Changing an antibody Fv against a HicA family toxin

The target is a type II toxin-antitoxin system HicA family toxin from Hyphomicrobiales, possibly a single domain of it: MGKTIEKMRANPKADWRIRDVEKACREAGAKFAAPPGGGSHFYVKMDGKRDRLTVPAHKPIKPHYIRQLIRYLQNPDTEL

The starting antibody Fv is: VH: EVQLVESGGGLVQPGGSLRLSCAASGFTYTFSYMHWVRKAPGKGLEWVARIFLYTLSTRYADSVKGRFTISADTSKNTAYLQMNSLRAEDTAVYYCSRENLEGTFSLAYWGQGTLVTVSS VL: DIQMTQSPSSLSASVGDRVTITCRASQDVFFYVAWYQEKPGKAPKLLIYSADKLQSGVPSRFSGSRSGTDFTLTISSLQPEDFATYYCQQDWVTPLTFGQGTKVEIK

The predicted pose of the binder on its target:
């Protein structure tokens, strides 16, 4: 498990920013992308999962979305 | 200096097996992938498999799934491609490659390639 | 699977010409596109990563751009050493996929 993901799990209420989400994605080997033309959310995609995750970029990122991110990056899905 | 060196290619009969090795040196990346990419005669580049060097999680192209196994021994900085049930269409030069930087996924580093020929 | 449709499949150009090669992704791949140069008997060489970023050591005559799912490699002034086959590649999701290649012949 990556270092950032462990910190997020320990304290989802900390001042997490979108750069921290990108770092967590890198540690998990997941893709991280902004939508075309900008916007207030980012996409996270992990190979072997059907769905991508959308993470709002408003700072600080609410703990609900941090918990969602952790579950997404850690839980395997069906390979398509 | 960053270096990737493939070995283990050769001539093999259909249905046979080969194991390719990719020795890596000069890398400091922790959260990165190792890939196998092949080029068959008269064809373009085809991605074969990848392994995430931190978790050892793997993915395969449909054309090789069930027949090929990618693995890594991180203590030896070496990745492997075990190729079983080889077919004529697996004839290609096989490259190992690694990404530019953690999280970029672009294949900046390539070995010299090793030729696999599957023929009677 | 995401298809990368590359055009043209081949072209001939003179030294000094501006050359443009295009690639369309069948689905959104964001900026996760790379361009490679391949010469006979040599390993592929990364030219452009993240759609528009120039790899270290690659001449500045090479550039990349993105418009939605359309990606372009441009060589601003073709040199004799640019005779090669060029591939785009998406690296958003597996299976990672390459375009079919564009062979550039210099006349």
């Amino acid at each position: 498990m990556g270092k950032t993901i462990e910190k997020m799990r320990a304290n989802p209420k900390a001042d997490w920013r979108i750069r921290d989400v990108e770092k967590a994605c890198r540690e998990a080997g997941a893709k991280f992308a902004a939508p075309p033309g900008g916007g207030s959310h980012f996409y996270v995609k992990m190979d072997g999962k059907r769905d991508r995750l959308t993470v709002p970029a408003h700072k600080p990122i609410k703990p609900h979305y941090i918990r969602q991110l952790i579950r997404y990056l850690q839980n395997p899905d069906t390979e398509l | 200096e960053v270096q990737l060196v493939e070995s283990g290619g050769g001539l093999v009969q259909p249905g046979g097996s080969l194991r390719l090795s990719c020795a890596a040196s000069g890398f400091t990346y922790t959260f990165s992938y190792m890939h196998w990419v092949r080029k068959a005669p008269g064809k373009g580049l085809e991605w074969v498999a990848r392994i995430f060097l931190y978790t050892l999680s793997t993915r395969y192209a449909d054309s090789v799934k069930g027949r090929f196994t990618i693995s890594a021994d991180t203590s030896k900085n070496t990745a492997y491609l075990q190729m079983n049930s080889l077919r004529a269409e697996d004839t290609a030069v096989y490259y190992c490659s690694r990404e530019n930087l953690e999280g970029t996924f672009s294949l900046a580093y390539w070995g010299q390639g090793t030729l696999v020929t599957v023929s009677s | 699977d995401i298809q990368m449709t590359q055009s043209p499949s081949s072209l001939s150009a003179s030294v000094g010409d501006r050359v443009t090669i295009t690639c369309r992704a069948s689905q959104d791949v964001f900026f996760y596109v790379a361009w490679y140069q391949e010469k006979p008997g040599k390993a592929p060489k990364l030219l452009i990563y993240s759609a528009d970023k120039l790899q270290s050591g690659v001449p500045s005559r090479f550039s990349g751009s993105r418009s939605g799912t359309d990606f372009t490699l441009t060589i601003s002034s073709l040199q004799p050493e640019d005779f090669a086959t060029y591939y785009c590649q998406q690296d958003w999701v597996t299976p990672l996929t390459f375009g079919q290649g564009t062979k550039v012949e210099i006349k």

Residues are numbered sequentially along each chain, without an antibody numbering scheme. Binder residues are marked heavy-chain or light-chain. All structures and binding effects here come from computation, and none has been tested experimentally.

The site runs from the target's helical Arg26, Glu27 and Ala28, through Gly29, onto strands carrying Lys31, Phe32, Ala33, Tyr43 and Lys45. It also includes the charged loop from Asp47 to Arg52 and the tail around Asp77. At the start, the heavy chain covers the helix end and reaches Asp47, while the light chain lies across the strands. Each round alters the template, meaning the best design so far.

Round 1 tries heavy-chain Phe31Asn/Phe52Thr, and the variant's predicted affinity decreases sharply. In the template, both rings rest against the target's Glu27, and Phe52 also covers Ala28 and Gly29. The variant cannot be placed reliably, so its contacts are unknown. Small polar side chains probably bury too little of the helix end.

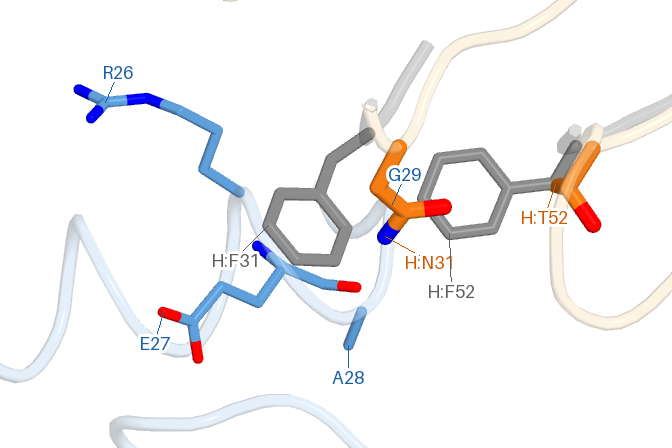
Heavy-chain Phe31Asn/Phe52Thr is overlaid on the earlier pose near target Arg26 to Gly29, with old side chains gray, new ones orange and target residues blue. Here and below, any dashes link polar atoms that lie close in one sampled model; only those that persist from model to model count as bonds in the text.

Round 2 combines heavy-chain Phe52Asn with light-chain Asp91Glu/Thr94Glu. According to the prediction, it binds far worse than the template. Again no trustworthy pose emerges. The ring over the helix end is gone, and Thr94, whose backbone hydrogen-bonds to the target's Asp47, becomes an acid that could repel it. Asp91 only grazes the target's Lys31 in the template.

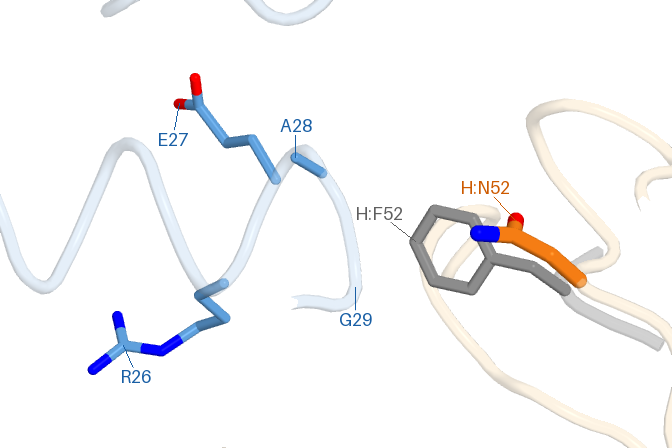
Heavy-chain Phe52Asn is overlaid on the earlier pose near target Arg26 to Gly29.

Round 3 pairs heavy-chain Gly103Asp with light-chain Tyr32Glu, which likely loses heavily on binding. Tyr32 lies against the target's Lys31 and Phe32 and hydrogen-bonds to the Phe32 backbone. Glutamate instead forms a salt bridge with Lys31 and a hydrogen bond to Tyr43, while Asp103 finds no lasting partner. The pose shifts, and heavy-chain Arg59 loses its backbone bond and packing at Asp47. An exposed salt bridge may be poor compensation for aromatic packing.

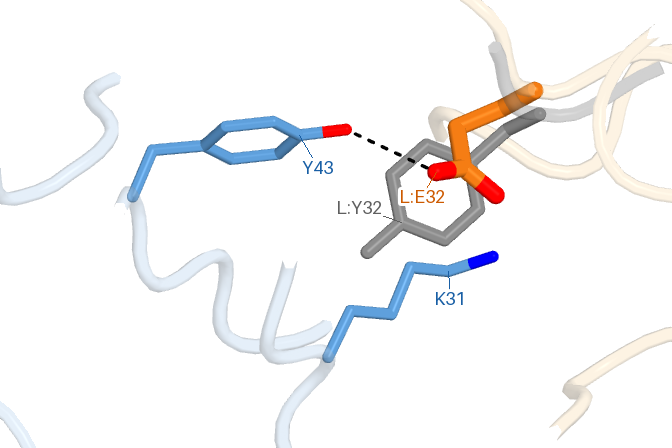
Light-chain Tyr32Glu is shown near target Lys31 and Tyr43, with the old binder overlaid on the new pose.

In round 4, under heavy-chain Phe105Tyr and light-chain Val93Asn, predicted affinity goes up. Valine merely leans on the target's Lys45, whereas asparagine hydrogen-bonds to it and to the backbone of Gly48 and Lys49. A small amide suits a loop with exposed backbone. Tyr105 stays on Lys31 and exchanges Gly29 for Phe32. The pose also shifts, taking heavy-chain Arg50 away from the similarly charged Lys31. Any of these effects could contribute, and the variant becomes the template.

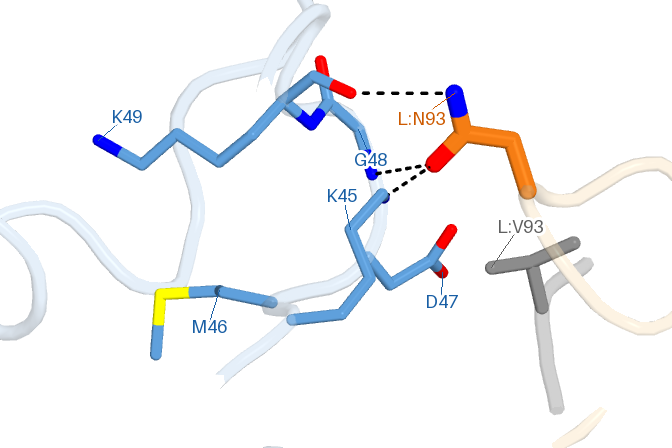
Light-chain Val93Asn is shown beside target Lys45 to Lys49.

Round 5 tries heavy-chain Phe52Leu/Leu101Ala/Tyr105Pro, and modeled affinity decreases greatly. Leu52 reaches the target's Gly29 but misses Glu27 and Ala28, and Pro105 keeps Lys31 but loses Phe32. A new backbone hydrogen bond from Ala101 to Arg26 and a salt bridge from light-chain Asp91 to Lys31 apparently cannot make up for the missing rings.

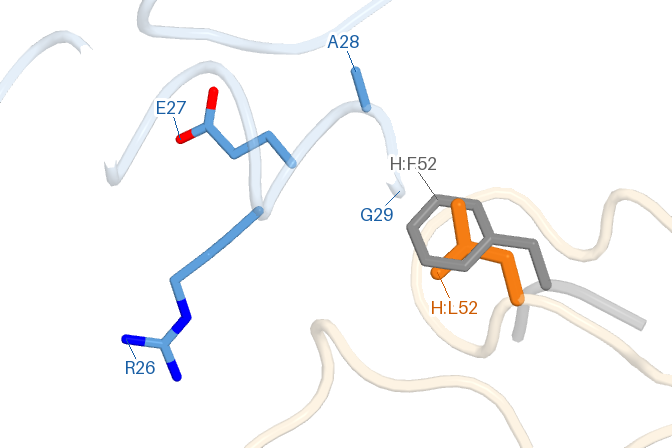
Heavy-chain Phe52Leu is shown beside target Arg26 to Gly29.

Round 6 combines heavy-chain Leu101Met with light-chain Asn93Asp and is predicted to bind worse than the template. Met101, replacing a marginal contact, holds nothing steadily. Asp93 gains a salt bridge to the target's Lys45 but loses the Lys49 backbone bond and now sits against Asp47. The pose shifts, returning heavy-chain Arg50 toward Lys31. Aspartate lacks asparagine's side-chain hydrogen-bond donor and brings negative charge near another acid, which may explain the decline.

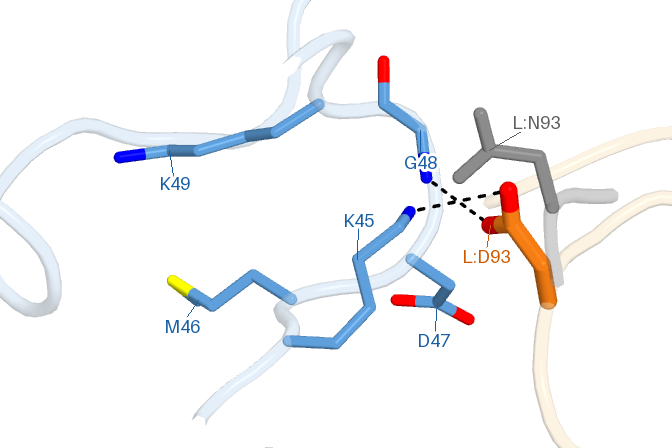
Light-chain Asn93Asp is shown beside target Lys45 to Lys49.

Round 7 brings heavy-chain Tyr29Ser and light-chain Tyr32Trp/Asp91His, which together likely win on binding. Position 29 has no stable target contact either way. Trp32 packs against the target's Lys31 and Lys45 just as tyrosine does, and His91 preserves the packing and backbone bond at Lys31. Elsewhere, heavy-chain Leu101 and Glu102 settle against Gly29 and Arg26. Larger rings may cover the lysines' hydrocarbon stems better, but the contacts do not single out a cause. This variant becomes the template.

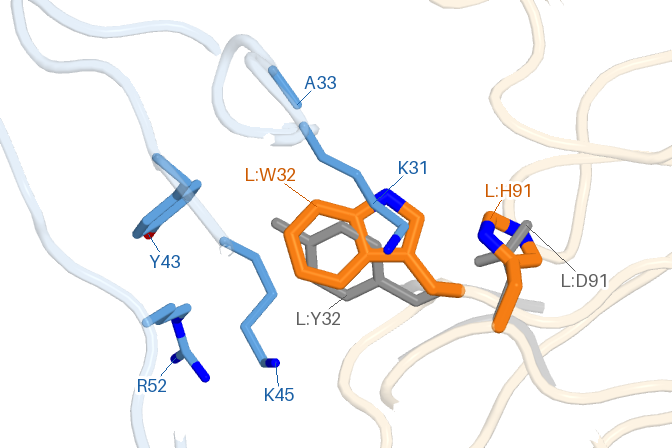
Light-chain Tyr32Trp/Asp91His is shown among target Lys31, Ala33, Tyr43, Lys45 and Arg52.

In round 8, under heavy-chain Tyr105Gln and light-chain Phe30Asp, predicted affinity holds steady. Gln105 still lies on the target's Lys31 and moves its hydrogen bond from the Phe32 backbone to that of Gly29. Asp30 keeps phenylalanine's neighbors, Tyr43 and Arg52, and adds a salt bridge to the arginine. Polar contacts seem able to stand in for these rings. A tie leaves the template unchanged.

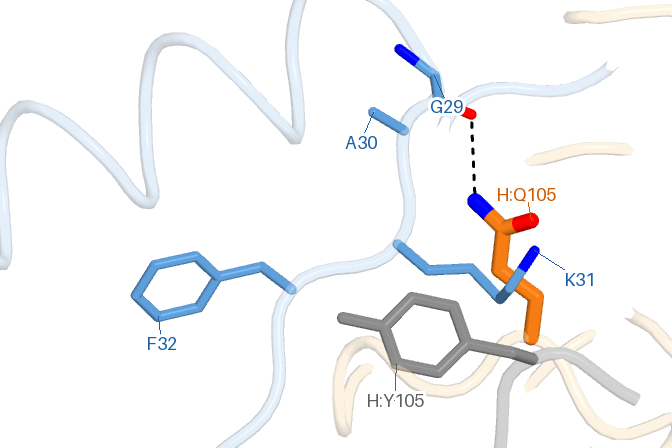
Heavy-chain Tyr105Gln is shown beside target Gly29 to Phe32.

Round 9 tries heavy-chain Arg50Leu/Phe52Leu/Tyr54Phe, and computed affinity decreases. Leu50 gives up the salt bridge with the target's Asp47, and Leu52 again covers only Gly29. Phe54 retains the packing on Glu27, so the first two changes are the likelier causes.

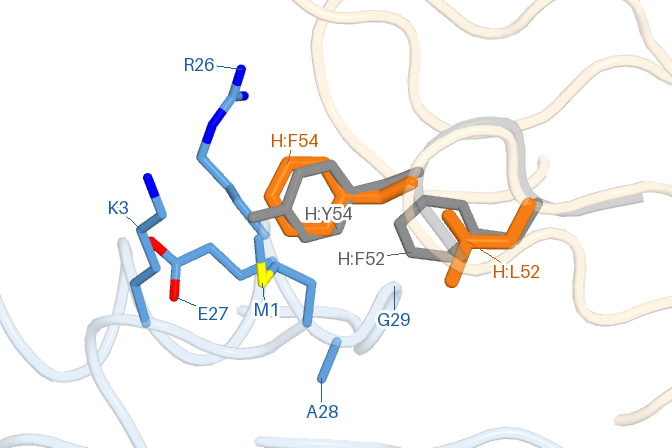
Heavy-chain Phe52Leu/Tyr54Phe is shown near target Met1, Lys3 and Arg26 to Gly29.

Round 10 joins heavy-chain Phe52Met/Arg59Leu to light-chain Phe30Tyr, and the model has it binding far worse than the template. Methionine, like leucine, loses the target's Glu27 and Ala28. Arg59 forms salt bridges with Asp47 and Asp77 and lies along the tail, whereas Leu59 hardly reaches Asp47. Tyr30 adds a hydrogen bond to Tyr43, but that seems minor beside the loss of a ring and a well-placed positive charge.

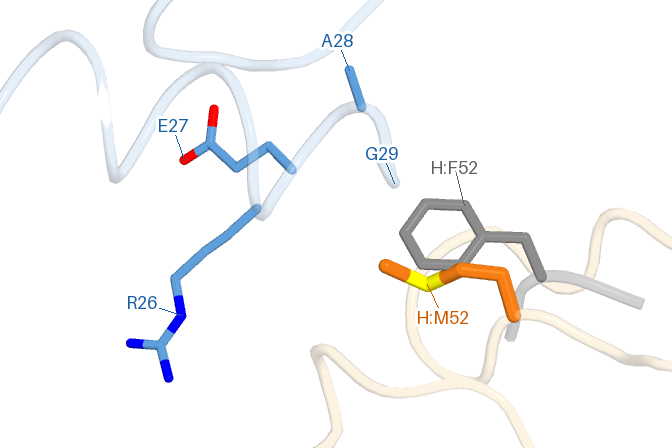
Heavy-chain Phe52Met is shown beside target Arg26 to Gly29.

Round 11 pairs heavy-chain Phe31Tyr with light-chain Asn93Pro, which likely loses on binding by a wide margin. Tyr31 keeps the packing on the target's Arg26 and Glu27. Pro93 loses all of asparagine's bonds to Lys45, Gly48 and Lys49. Proline cannot donate a hydrogen bond and constrains the backbone, making it the stronger suspect.

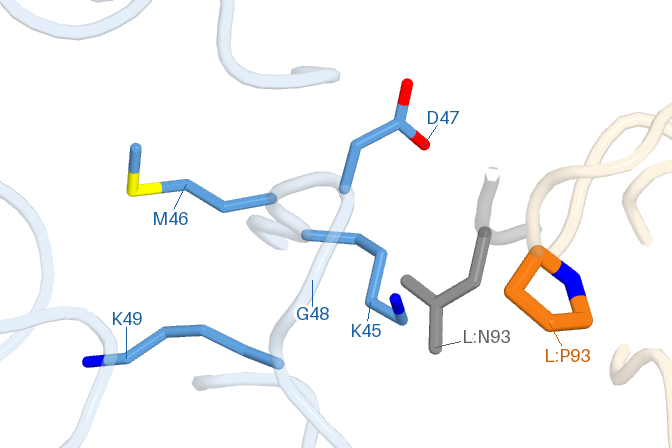
Light-chain Asn93Pro is shown beside target Lys45 to Lys49.

In round 12, under heavy-chain Phe31Ile and light-chain Phe30Asp, expected affinity stays about level. Ile31 holds the target's Arg26 but releases Glu27. Asp30 leaves Tyr43 and again forms a salt bridge with Arg52. Neither ring appears essential, although a gain at one position could mask a loss at the other.

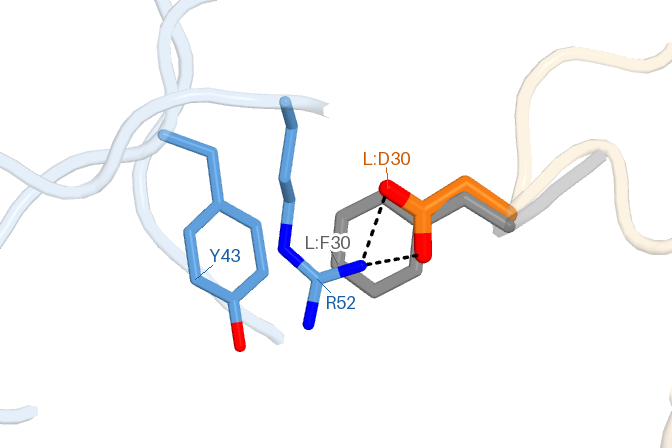
Light-chain Phe30Asp is shown beside target Tyr43 and Arg52.

Round 13 tries heavy-chain Leu101Ile with light-chain Phe30Trp, and predicted affinity is maintained. Position 101 moves from the target's Gly29 to Arg26. Trp30 keeps Tyr43 and Arg52 and extends to Pro36. There is room for a larger ring here, but no evident benefit from it.

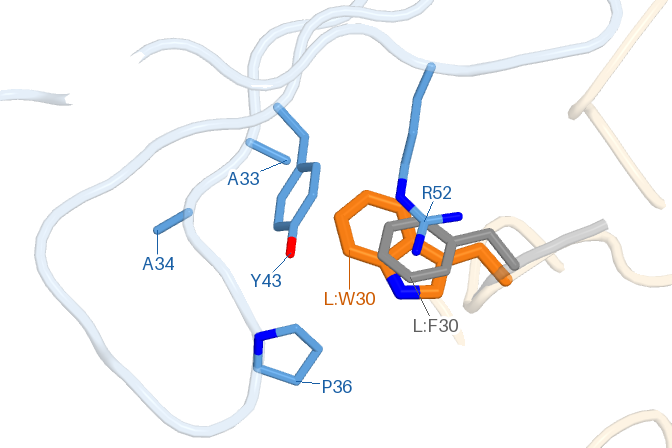
Light-chain Phe30Trp is shown among target Ala33, Ala34, Pro36, Tyr43 and Arg52.

Round 14 combines heavy-chain Phe52Val with light-chain Trp92Tyr. According to the prediction, it binds worse than the template. Val52 only brushes the target's Gly29, and nearby heavy-chain Phe31 and Tyr33 also lose packing at the helix end. Tyr92 keeps its hold on Lys45 but trades packing on Asp51 and Arg52 for hydrogen bonds to Arg52 and the target's Arg50 backbone. The decline fits the other replacements of Phe52, leaving the effect of Tyr92 unclear.

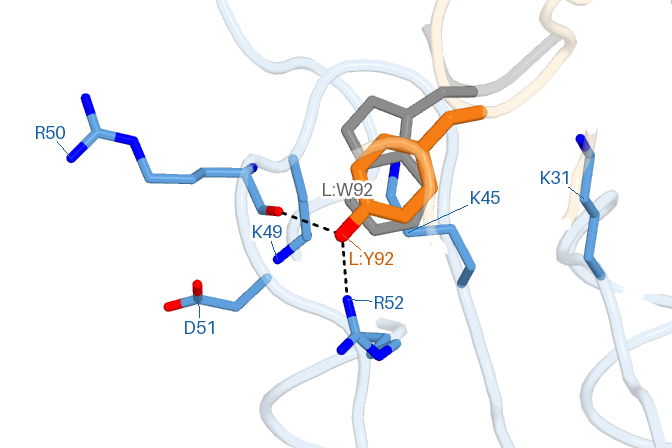
Light-chain Trp92Tyr is shown among target Lys31, Lys45 and Lys49 to Arg52.

Round 15 makes the heavy-chain changes Ser29Tyr/Asn100Asp/Leu101Pro, which likely tie with the template on binding. Positions 29 and 100 have no lasting contact before or after. Pro101 leaves the target's Gly29, and heavy-chain Glu102 leaves Arg26, at no apparent cost. Since restoring Tyr29 is tolerated here, the gain in round 7 more plausibly comes from its light-chain changes.

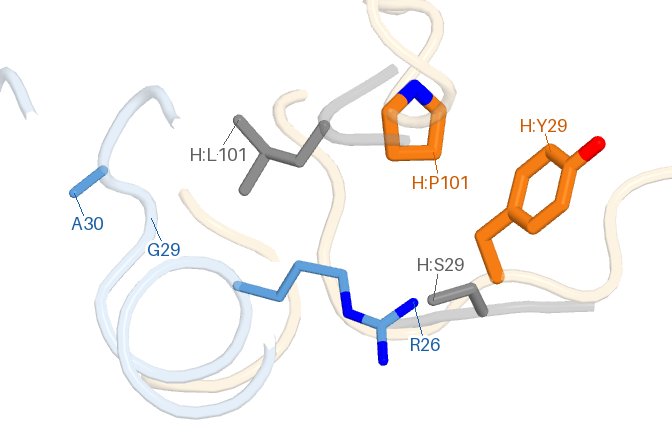
Heavy-chain Ser29Tyr/Leu101Pro is shown with target Arg26, Gly29 and Ala30.

In round 16, under heavy-chain Phe31Ile/Leu101Pro, modeled affinity holds steady. Ile31 again keeps the target's Arg26 without Glu27, and Pro101 again leaves Gly29. With no new salt bridge to compensate, this strengthens the inference that both lost contacts are dispensable.

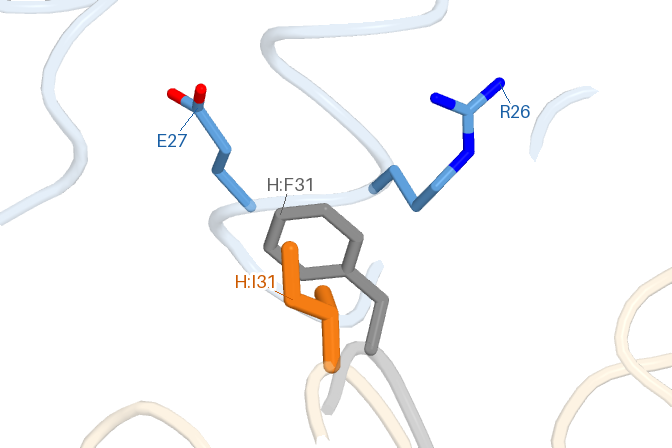
Heavy-chain Phe31Ile is shown beside target Arg26 and Glu27.

Round 17 tries heavy-chain Phe31Tyr/Glu102Leu with light-chain Phe30Leu, and computed affinity is essentially maintained. Tyr31 preserves the contacts with the target's Arg26 and Glu27, Leu102 loses Arg26, and Leu30 keeps Tyr43 without Arg52. The tolerance of Tyr31 points further toward proline as the problem in round 11.

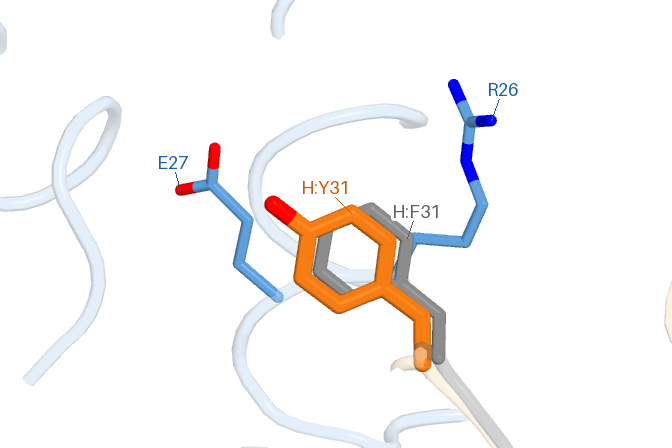
Heavy-chain Phe31Tyr is shown beside target Arg26 and Glu27.

Round 18 pairs heavy-chain Ser57Glu with light-chain Asn93Leu and is predicted to bind far worse than the template. Position 57 makes no stable contact in either form. Leu93 packs against the target's Lys45 but cannot reproduce asparagine's hydrogen bonds, and light-chain Trp32 and Trp92 also lose contacts with Lys45. A bulky nonpolar residue probably disrupts the fit to this polar loop.

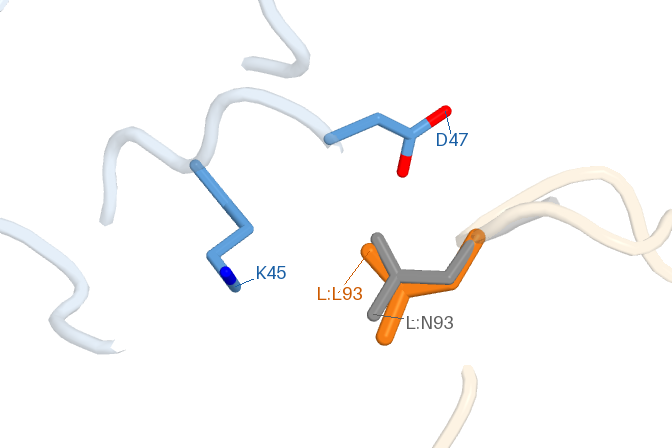
Light-chain Asn93Leu is shown near target Lys45 and Asp47, with the old binder overlaid on the new pose.

The best design overall is the round 7 template, carrying heavy-chain Tyr29Ser/Phe105Tyr and light-chain Tyr32Trp/Asp91His/Val93Asn. It is predicted to bind far better than the start, and its interface is modeled with confidence.

Its sequence is: VH: EVQLVESGGGLVQPGGSLRLSCAASGFTSTFSYMHWVRKAPGKGLEWVARIFLYTLSTRYADSVKGRFTISADTSKNTAYLQMNSLRAEDTAVYYCSRENLEGTYSLAYWGQGTLVTVSS VL: DIQMTQSPSSLSASVGDRVTITCRASQDVFFWVAWYQEKPGKAPKLLIYSADKLQSGVPSRFSGSRSGTDFTLTISSLQPEDFATYYCQQHWNTPLTFGQGTKVEIK

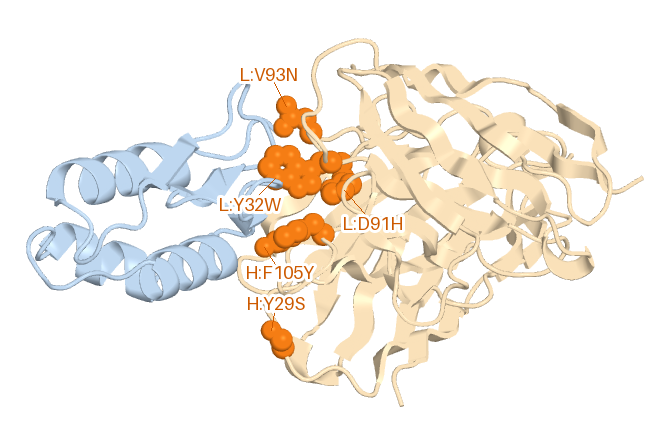
The final complex shows the target in pale blue, the binder in pale orange and the side chains that differ from the start as orange spheres.

Because the changes come in groups, the lessons for individual positions remain inferences. The predictions most consistently favor two residues. Heavy-chain Phe52 lays a broad ring over the target's Glu27, Ala28 and Gly29, and every variant replacing it fares worse. Light-chain Asn93 offers a small neutral amide to Lys45 and the Gly48 and Lys49 backbone, where variants with aspartate, proline or leucine all fall short.

They also favor heavy-chain arginines at 50 and 59 facing the target's Asp47, with Arg59 reaching Asp77 too. Rings at light-chain 32, 91 and 92 suit the long side chains of Lys31, Lys45 and Arg52. Heavy-chain 105 can meet Lys31 and the nearby backbone with tyrosine or glutamine. Light-chain 30 and heavy-chain 101 accept varied chemistry, and heavy-chain 31 accepts aromatic or branched hydrophobic residues.

The predictions disfavor shrinking the ring at the helix end, removing the arginines, and placing acids near the target's Asp47. They give no advantage to trading an aromatic ring or a backbone hydrogen bond for a new salt bridge.